# Side-chain replacements in a minibinder against a UPF0033 protein

The target was a UPF0033 domain-containing protein from Pseudomonadota.

Target sequence: MVTSKEQMLDATGLMCPMPLLKAKQALRQLQAGQILHVMASDAGSSRDIPVFVHRSGHTLQRSEEIDGIFHFWIAKGLE

Starting binder sequence: QFLLFLRRAKSRRARRIILNAQEDFFDFIDRLEREGDMSSEEYFRRAMDFHRRQSRRLERVVRADQ

This is the structural model for those sequences.
């Protein structure tokens, strides 16, 4: 069995709360230690994603804004 | 979205209302996920409806806080 370490979620163009909801759903499908790379363009929604990660068992490894796109690398925690 | 409301709030009461609403949203989403038989379409629809109702309420809260 081959398992990718990183999965990508393109949530650009989506309005709050869709990027957060899709990220939460995608993380449920990952194994502990796998990375979800989220891309979002809505500033309000993008600011809510770090809060979600903080209250969950996941870890926000990296956060950047590149050319108006917000990027989050989230490590799947236990569960 | 909740952070944007928090930046607009001036009183401790308004900020507490906003923080409670954020907790309610995450609790609601967790409950939806536990239901198990819900389609993804219904999950997103219910979550978006709840979030929209909260946004309307919080808009009123921050406007009254002026």
């Amino acid at each position: 069995m081959v398992t990718s370490k990183e999965q990508m979620l393109d949530a650009t163009g989506l309005m709050c709360p869709m990027p957060l909801l899709k990220a939460k759903q995608a993380l449920r499908q990952l194994q502990a230690g796998q990375i979800l790379h989220v891309m979002a363009s809505d500033a309000g929604s993008s600011r809510d994603i770090p809060v979600f990660v903080h209250r969950s068992g996941h870890t926000l490894q990296r956060s950047e804004e590149i050319d108006g796109i917000f990027h989050f690398w989230i490590a799947k925690g236990l569960e | 979205q909740f952070l944007l409301f928090l930046r607009r709030a001036k009183s401790r009461r308004a900020r507490r209302i906003i923080l409670n609403a954020q907790e309610d949203f995450f609790d609601f989403i967790d409950r939806l996920e536990r239901e198990g038989d819900m389609s993804s379409e219904e999950y997103f629809r219910r979550a978006m409806d709840f979030h929209r109702r909260q946004s309307r309420r919080l808009e009123r809260v921050v406007r009254a806080d002026q």

All structures and binding changes described here were predicted by computation, and none was measured.

## The central hydrophobic surface

The first candidate changed binder His51 to Ile in helix 3, where the histidine lay against target Cys16 and Pro17. It was expected to be a weaker binder than the starting sequence, which remained the working design. Isoleucine reached only Pro17, suggesting a poorer fit to this target loop, and binder Glu33 lost contact with target Arg28.

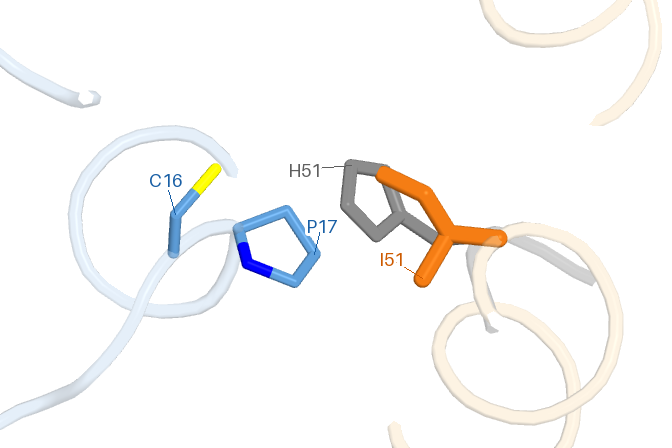
Binder His51 to Ile beside target Cys16 and Pro17, with the old side chain gray, the new one orange and target residues blue. Only one of the repeated predictions is pictured each time, with dashes for its possible hydrogen bonds; some don't hold up in repeat predictions, and the text doesn't count them.

In binder helix 2, Phe26 to Val replaced a ring that rested among target Leu20, Val51, Phe52 and Arg55. A large predicted loss followed. The complex could not be modelled reliably, perhaps because valine is short and branches at its beta carbon, next to the backbone.

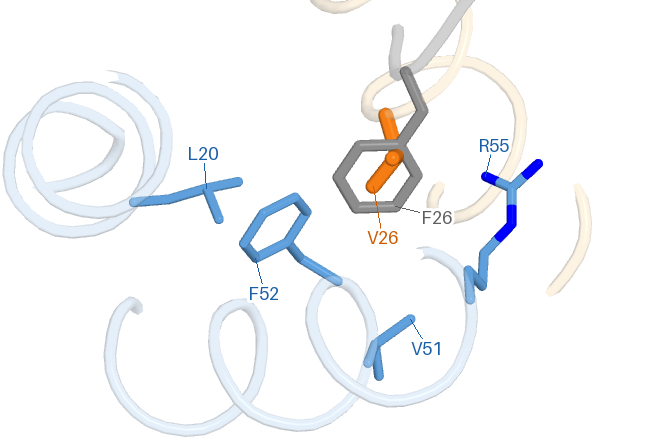
Binder Phe26 to Val, with target Leu20, Val51, Phe52 and Arg55.

Phe26 to Ile exchanged the same binder ring for another aliphatic side chain. This candidate was expected to be a weaker binder. Isoleucine touched only target Val51 and Phe52, and its beta-branched shape may have suited the helix or the site poorly.

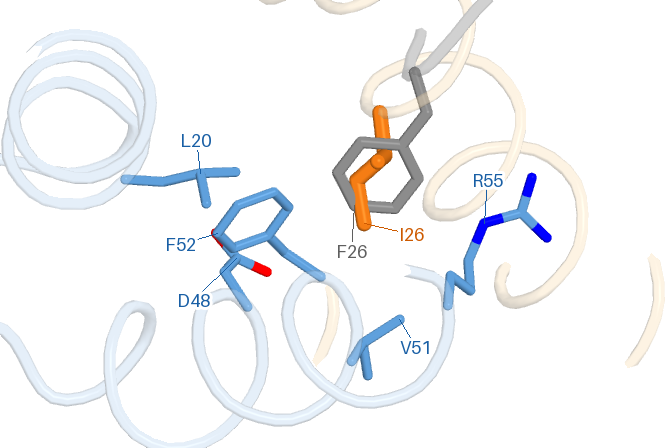
Binder Phe26 to Ile, with target Leu20, Asp48, Val51, Phe52 and Arg55.

Binder Tyr43 to Met altered a helix 3 residue that only grazed target Leu21, Lys24 and Gln25. The result was a predicted loss. Methionine made no lasting target contact, and binder Phe44 parted from target Lys22, so the tyrosine may have helped position its neighbor.

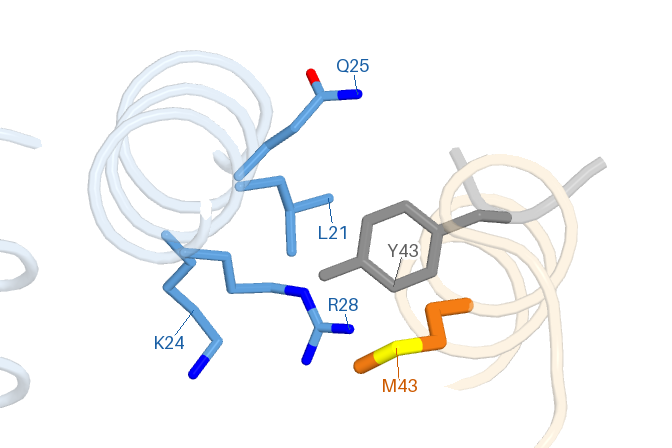
Binder Tyr43 to Met, with target Leu21, Lys24, Gln25 and Arg28.

Binder His51 to Met put a flexible chain where the ring had met target Cys16 and Pro17. Weaker binding was predicted. Methionine kept only Pro17, and the salt bridge from binder Asp27 to target Arg55 disappeared. Flexibility apparently could not substitute for a flat, polar ring.

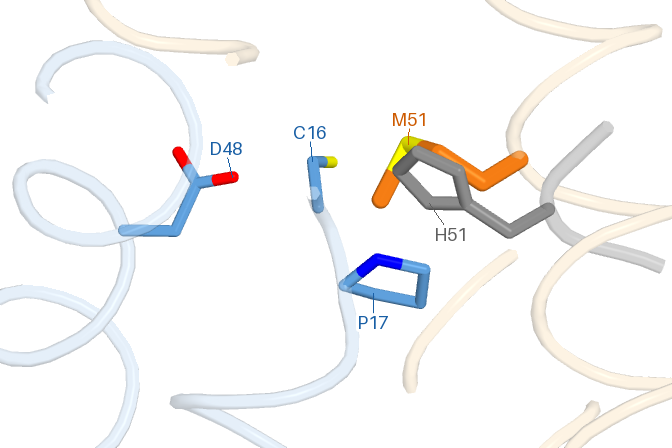
Binder His51 to Met, with target Cys16, Pro17 and Asp48.

Phe44 to Gln, also in binder helix 3, removed a ring lying across target Met18, Leu21 and Lys22. Predicted binding was about the same, and the replacement was not kept. Glutamine touched Met18 alone, suggesting that the ring's wider reach contributed little.

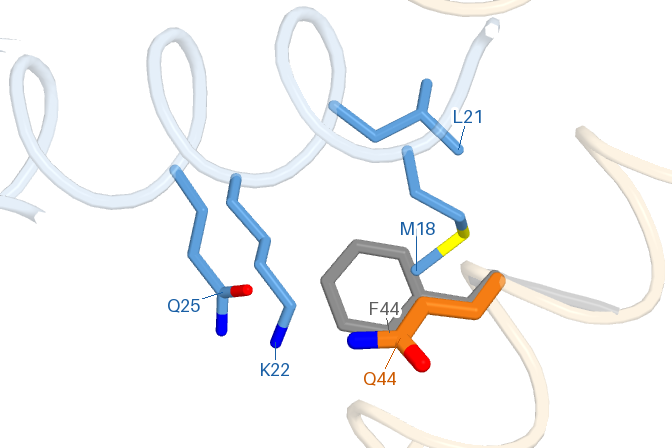
Binder Phe44 to Gln, with target Met18, Leu21, Lys22 and Gln25.

## The periphery and the Pro17–Leu21 patch of the target

Leu4 to Val shortened a residue in binder helix 1 that had no consistent contact with the target. The prediction was essentially unchanged, and leucine stayed. Valine did not engage the target either, which probably explained the tolerance.

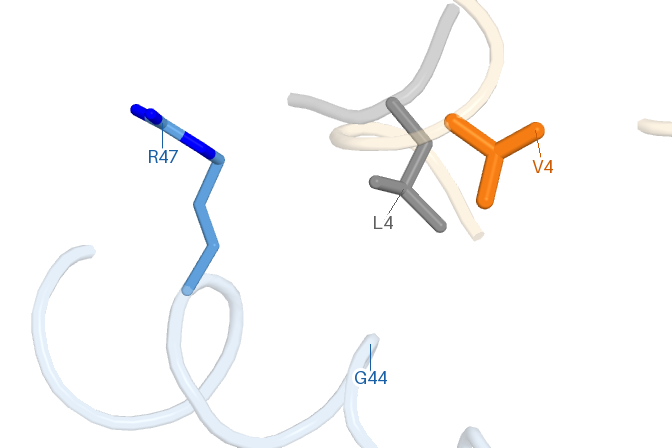
Binder Leu4 to Val, with target Gly44 and Arg47.

Binder Ala47 to Val enlarged a helix 3 side chain that sat against target Leu21. The candidate was expected to be a weaker binder. Valine still met Leu21, but binder Ile29, Glu33 and Phe44 lost contact with target Leu21, Arg28 and Lys22, respectively. The extra bulk may have propped the surfaces apart.

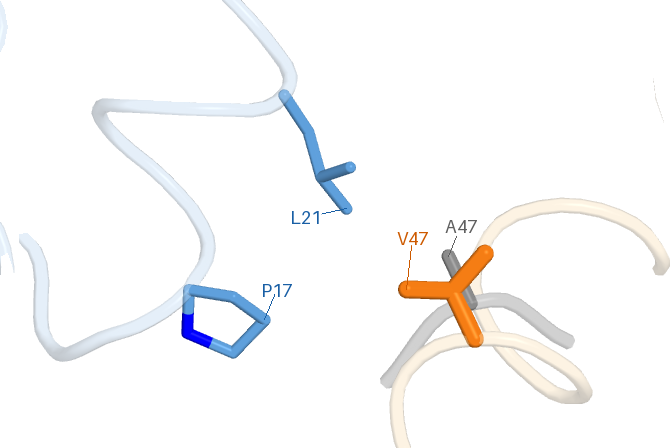
Binder Ala47 to Val, with target Pro17 and Leu21.

Binder His51 to Val placed a small hydrophobic group where histidine had touched target Cys16 and Pro17. This gave a predicted loss. Like isoleucine and methionine, valine retained Pro17 without Cys16, again suggesting that the ring fitted better. Binder Glu33 also separated from target Arg28.

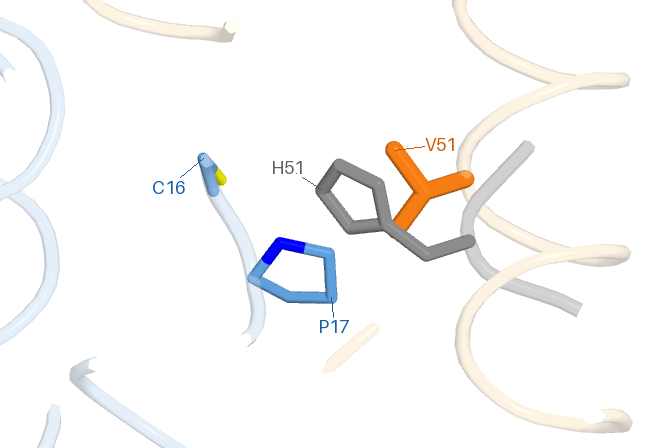
Binder His51 to Val, with target Cys16 and Pro17.

Ile18 to Val trimmed a residue of binder helix 2 that lacked any stable target contact. No appreciable change was predicted, and isoleucine was retained. Valine also stayed clear of the target. A hydrogen bond from binder Ser40 to target Gln25 vanished, apparently at little cost.

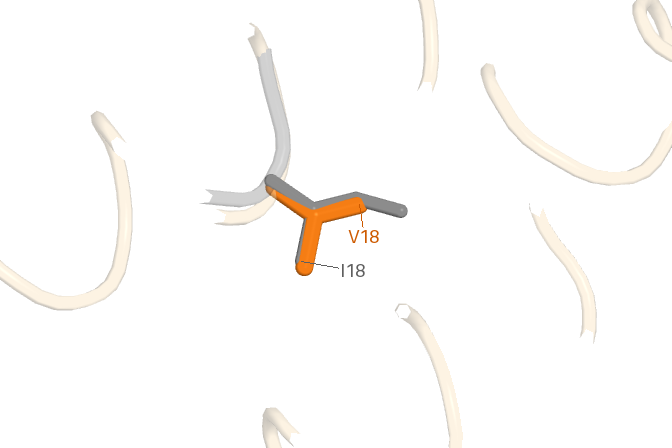
Binder Ile18 to Val, with no target residue near enough to be drawn.

## The helical face and the binder's amino terminus

Binder Phe26 to Leu returned to the ring that contacted target Leu20, Val51, Phe52 and Arg55. The candidate was expected to be a stronger binder and became the working design. Leucine touched only Phe52 and Arg55, so the contacts did not explain the gain. It branches farther from the backbone than valine or isoleucine and favors helices, which may have helped it fit.

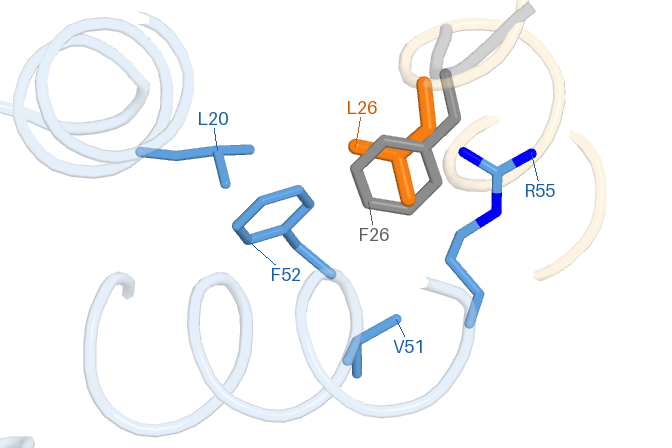
Binder Phe26 to Leu, with target Leu20, Val51, Phe52 and Arg55.

Binder Tyr43 to Ala removed a ring that now lightly brushed target Leu21 and Gln25. The predicted loss was large, and no dependable bound arrangement emerged. Together with the methionine result, this suggested that the tyrosine supported the binder's fold or interface shape more than its direct contacts implied.

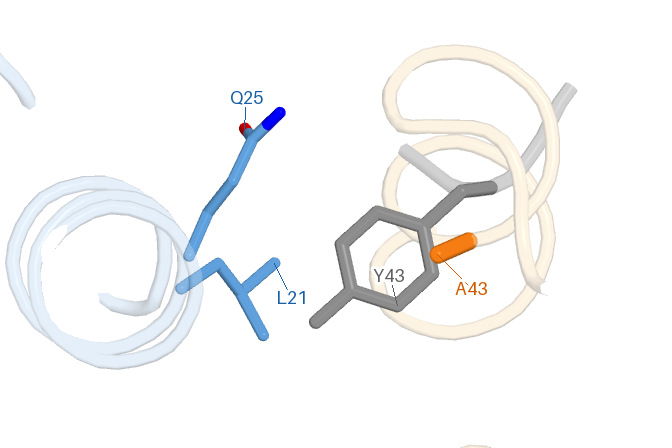
Binder Tyr43 to Ala, with target Leu21 and Gln25.

Gln1 to Asn shortened the binder's first residue, which leaned on target Cys16. A predicted gain resulted, and the replacement joined Leu26 in the working design. Asparagine met the same cysteine, leaving no evident explanation in the contacts.

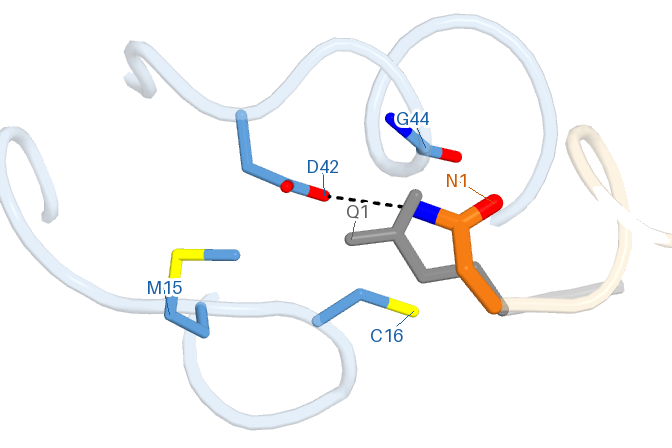
Binder Gln1 to Asn, with target Met15, Cys16, Asp42 and Gly44.

Binder Leu26 to Asp introduced a negative charge where leucine had rested against target Phe52 and Arg55. This candidate was expected to be a much weaker binder. It could not be placed on the target with confidence. Burying a carboxylate among hydrophobic residues probably cost more than the nearby arginine could repay.

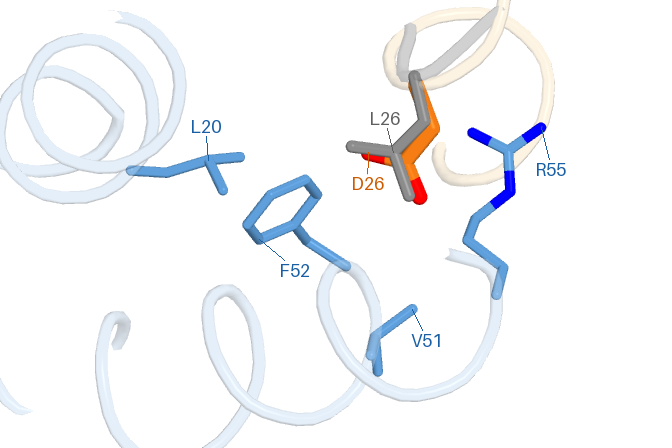
Binder Leu26 to Asp, overlaid on the working design's pose, with target Leu20, Val51, Phe52 and Arg55.

## The surfaces around target Arg47 and Met18

In binder helix 1, Leu3 to Phe enlarged a side chain in contact with target Gly44 and Arg47. The outcome was a predicted loss. The ring kept Arg47 but traded Gly44 for Ala43. Binder Asn1 left target Cys16, and binder Gln22 lost its hydrogen bond to Arg47, suggesting that the added bulk disturbed nearby contacts.

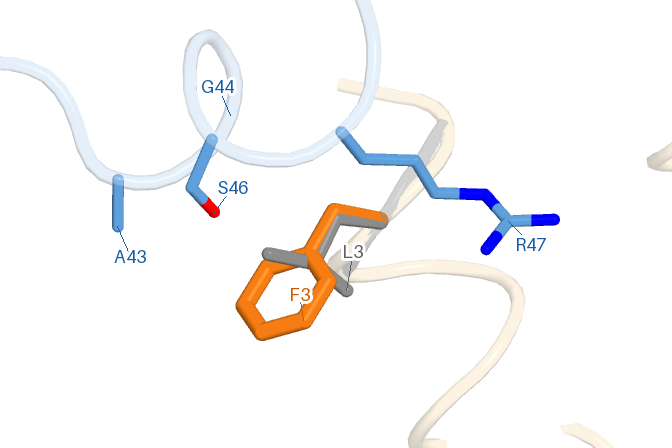
Binder Leu3 to Phe, with target Ala43, Gly44, Ser46 and Arg47.

Gln22 to Glu added charge to binder helix 2, where the amide had hydrogen-bonded to target Arg47 and Asp48 and touched target Val51. Stronger binding was predicted, and the replacement was carried forward. Glutamate kept the Val51 contact and formed a salt bridge with Arg47, which probably outweighed repulsion from Asp48.

Elsewhere, binder Glu33 and Tyr43 settled against target Lys24 and Gln25, respectively. Binder Leu26 lost contact with target Phe52, and binder Ser40 lost its hydrogen bond to Gln25.

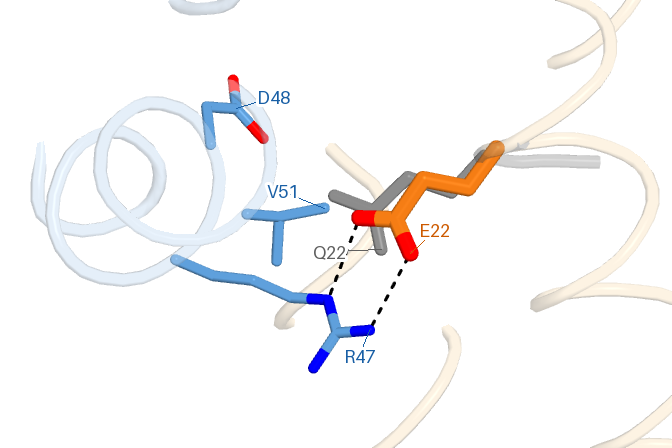
Binder Gln22 to Glu, with target Arg47, Asp48 and Val51.

Binder Phe44 to Tyr added a hydroxyl to the ring covering target Met18, Leu21 and Lys22. Binding was expected to be similar, so phenylalanine remained. Tyrosine preserved those contacts and also reached target Gln25. As with glutamine, the extent of contact here seemed to matter little.

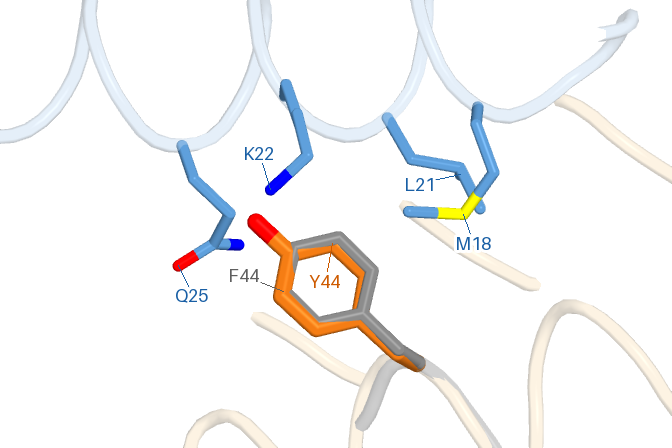
Binder Phe44 to Tyr, with target Met18, Leu21, Lys22 and Gln25.

Binder Leu19 to Thr changed a helix 2 residue that only skimmed target Arg47. The replacement was predicted to be neutral and was not adopted. Threonine was similarly marginal, probably explaining the tolerance, although binder Asn1 gained a hydrogen bond to target Asp42 and binder Leu26 regained target Phe52.

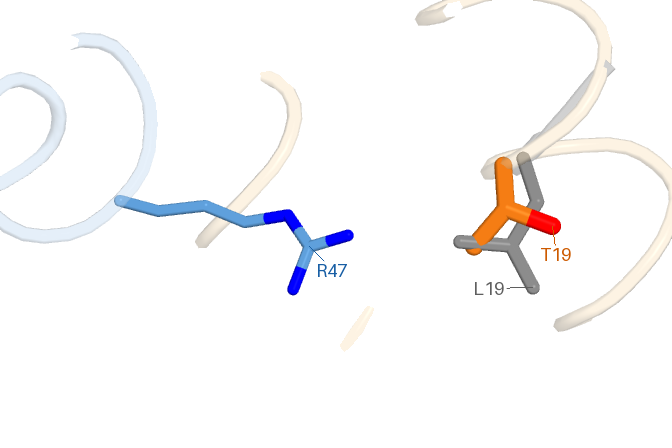
Binder Leu19 to Thr, with target Arg47.

## The whole interface

The best design combined Phe26 to Leu, Gln1 to Asn and Gln22 to Glu. It was expected to be a much stronger binder than the starting sequence, and its interface was modelled with confidence.

Final binder sequence: NFLLFLRRAKSRRARRIILNAEEDFLDFIDRLEREGDMSSEEYFRRAMDFHRRQSRRLERVVRADQ

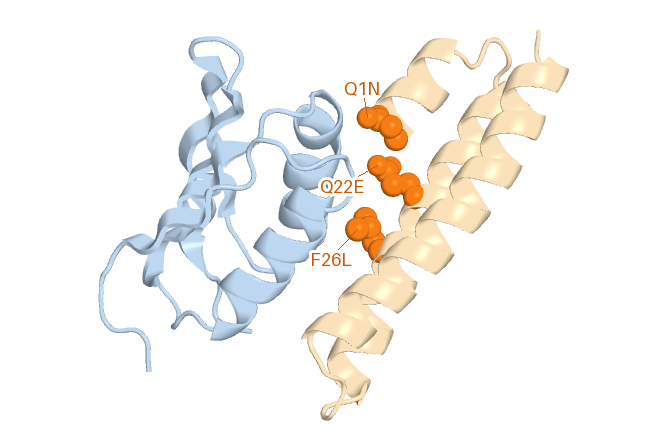
The final complex, with the target pale blue, the binder pale orange and side chains that differ from the start shown as orange spheres.

The predictions favored a hydrophobic center bordered by acidic side chains. Binder Phe25, Ile29, Tyr43, Phe44, Ala47, Met48 and His51 together covered target Pro17, Met18 and Leu21. Binder Glu22 paired with target Arg47, while binder Glu23, Asp27, Asp30 and Glu33 formed salt bridges with target Arg55, Lys24 or both. Among these acidic positions, only 22 was varied.

On the binder, the preferred residues were asparagine at 1, leucine at 3 and 26, glutamate at 22, tyrosine at 43, a small alanine at 47 and histidine at 51. Positions 4, 18, 19 and 44 tolerated the replacements tried. The predictions argued against beta-branched or acidic side chains at 26, extra bulk at 3 or 47, and removing the ring at 43 or 51.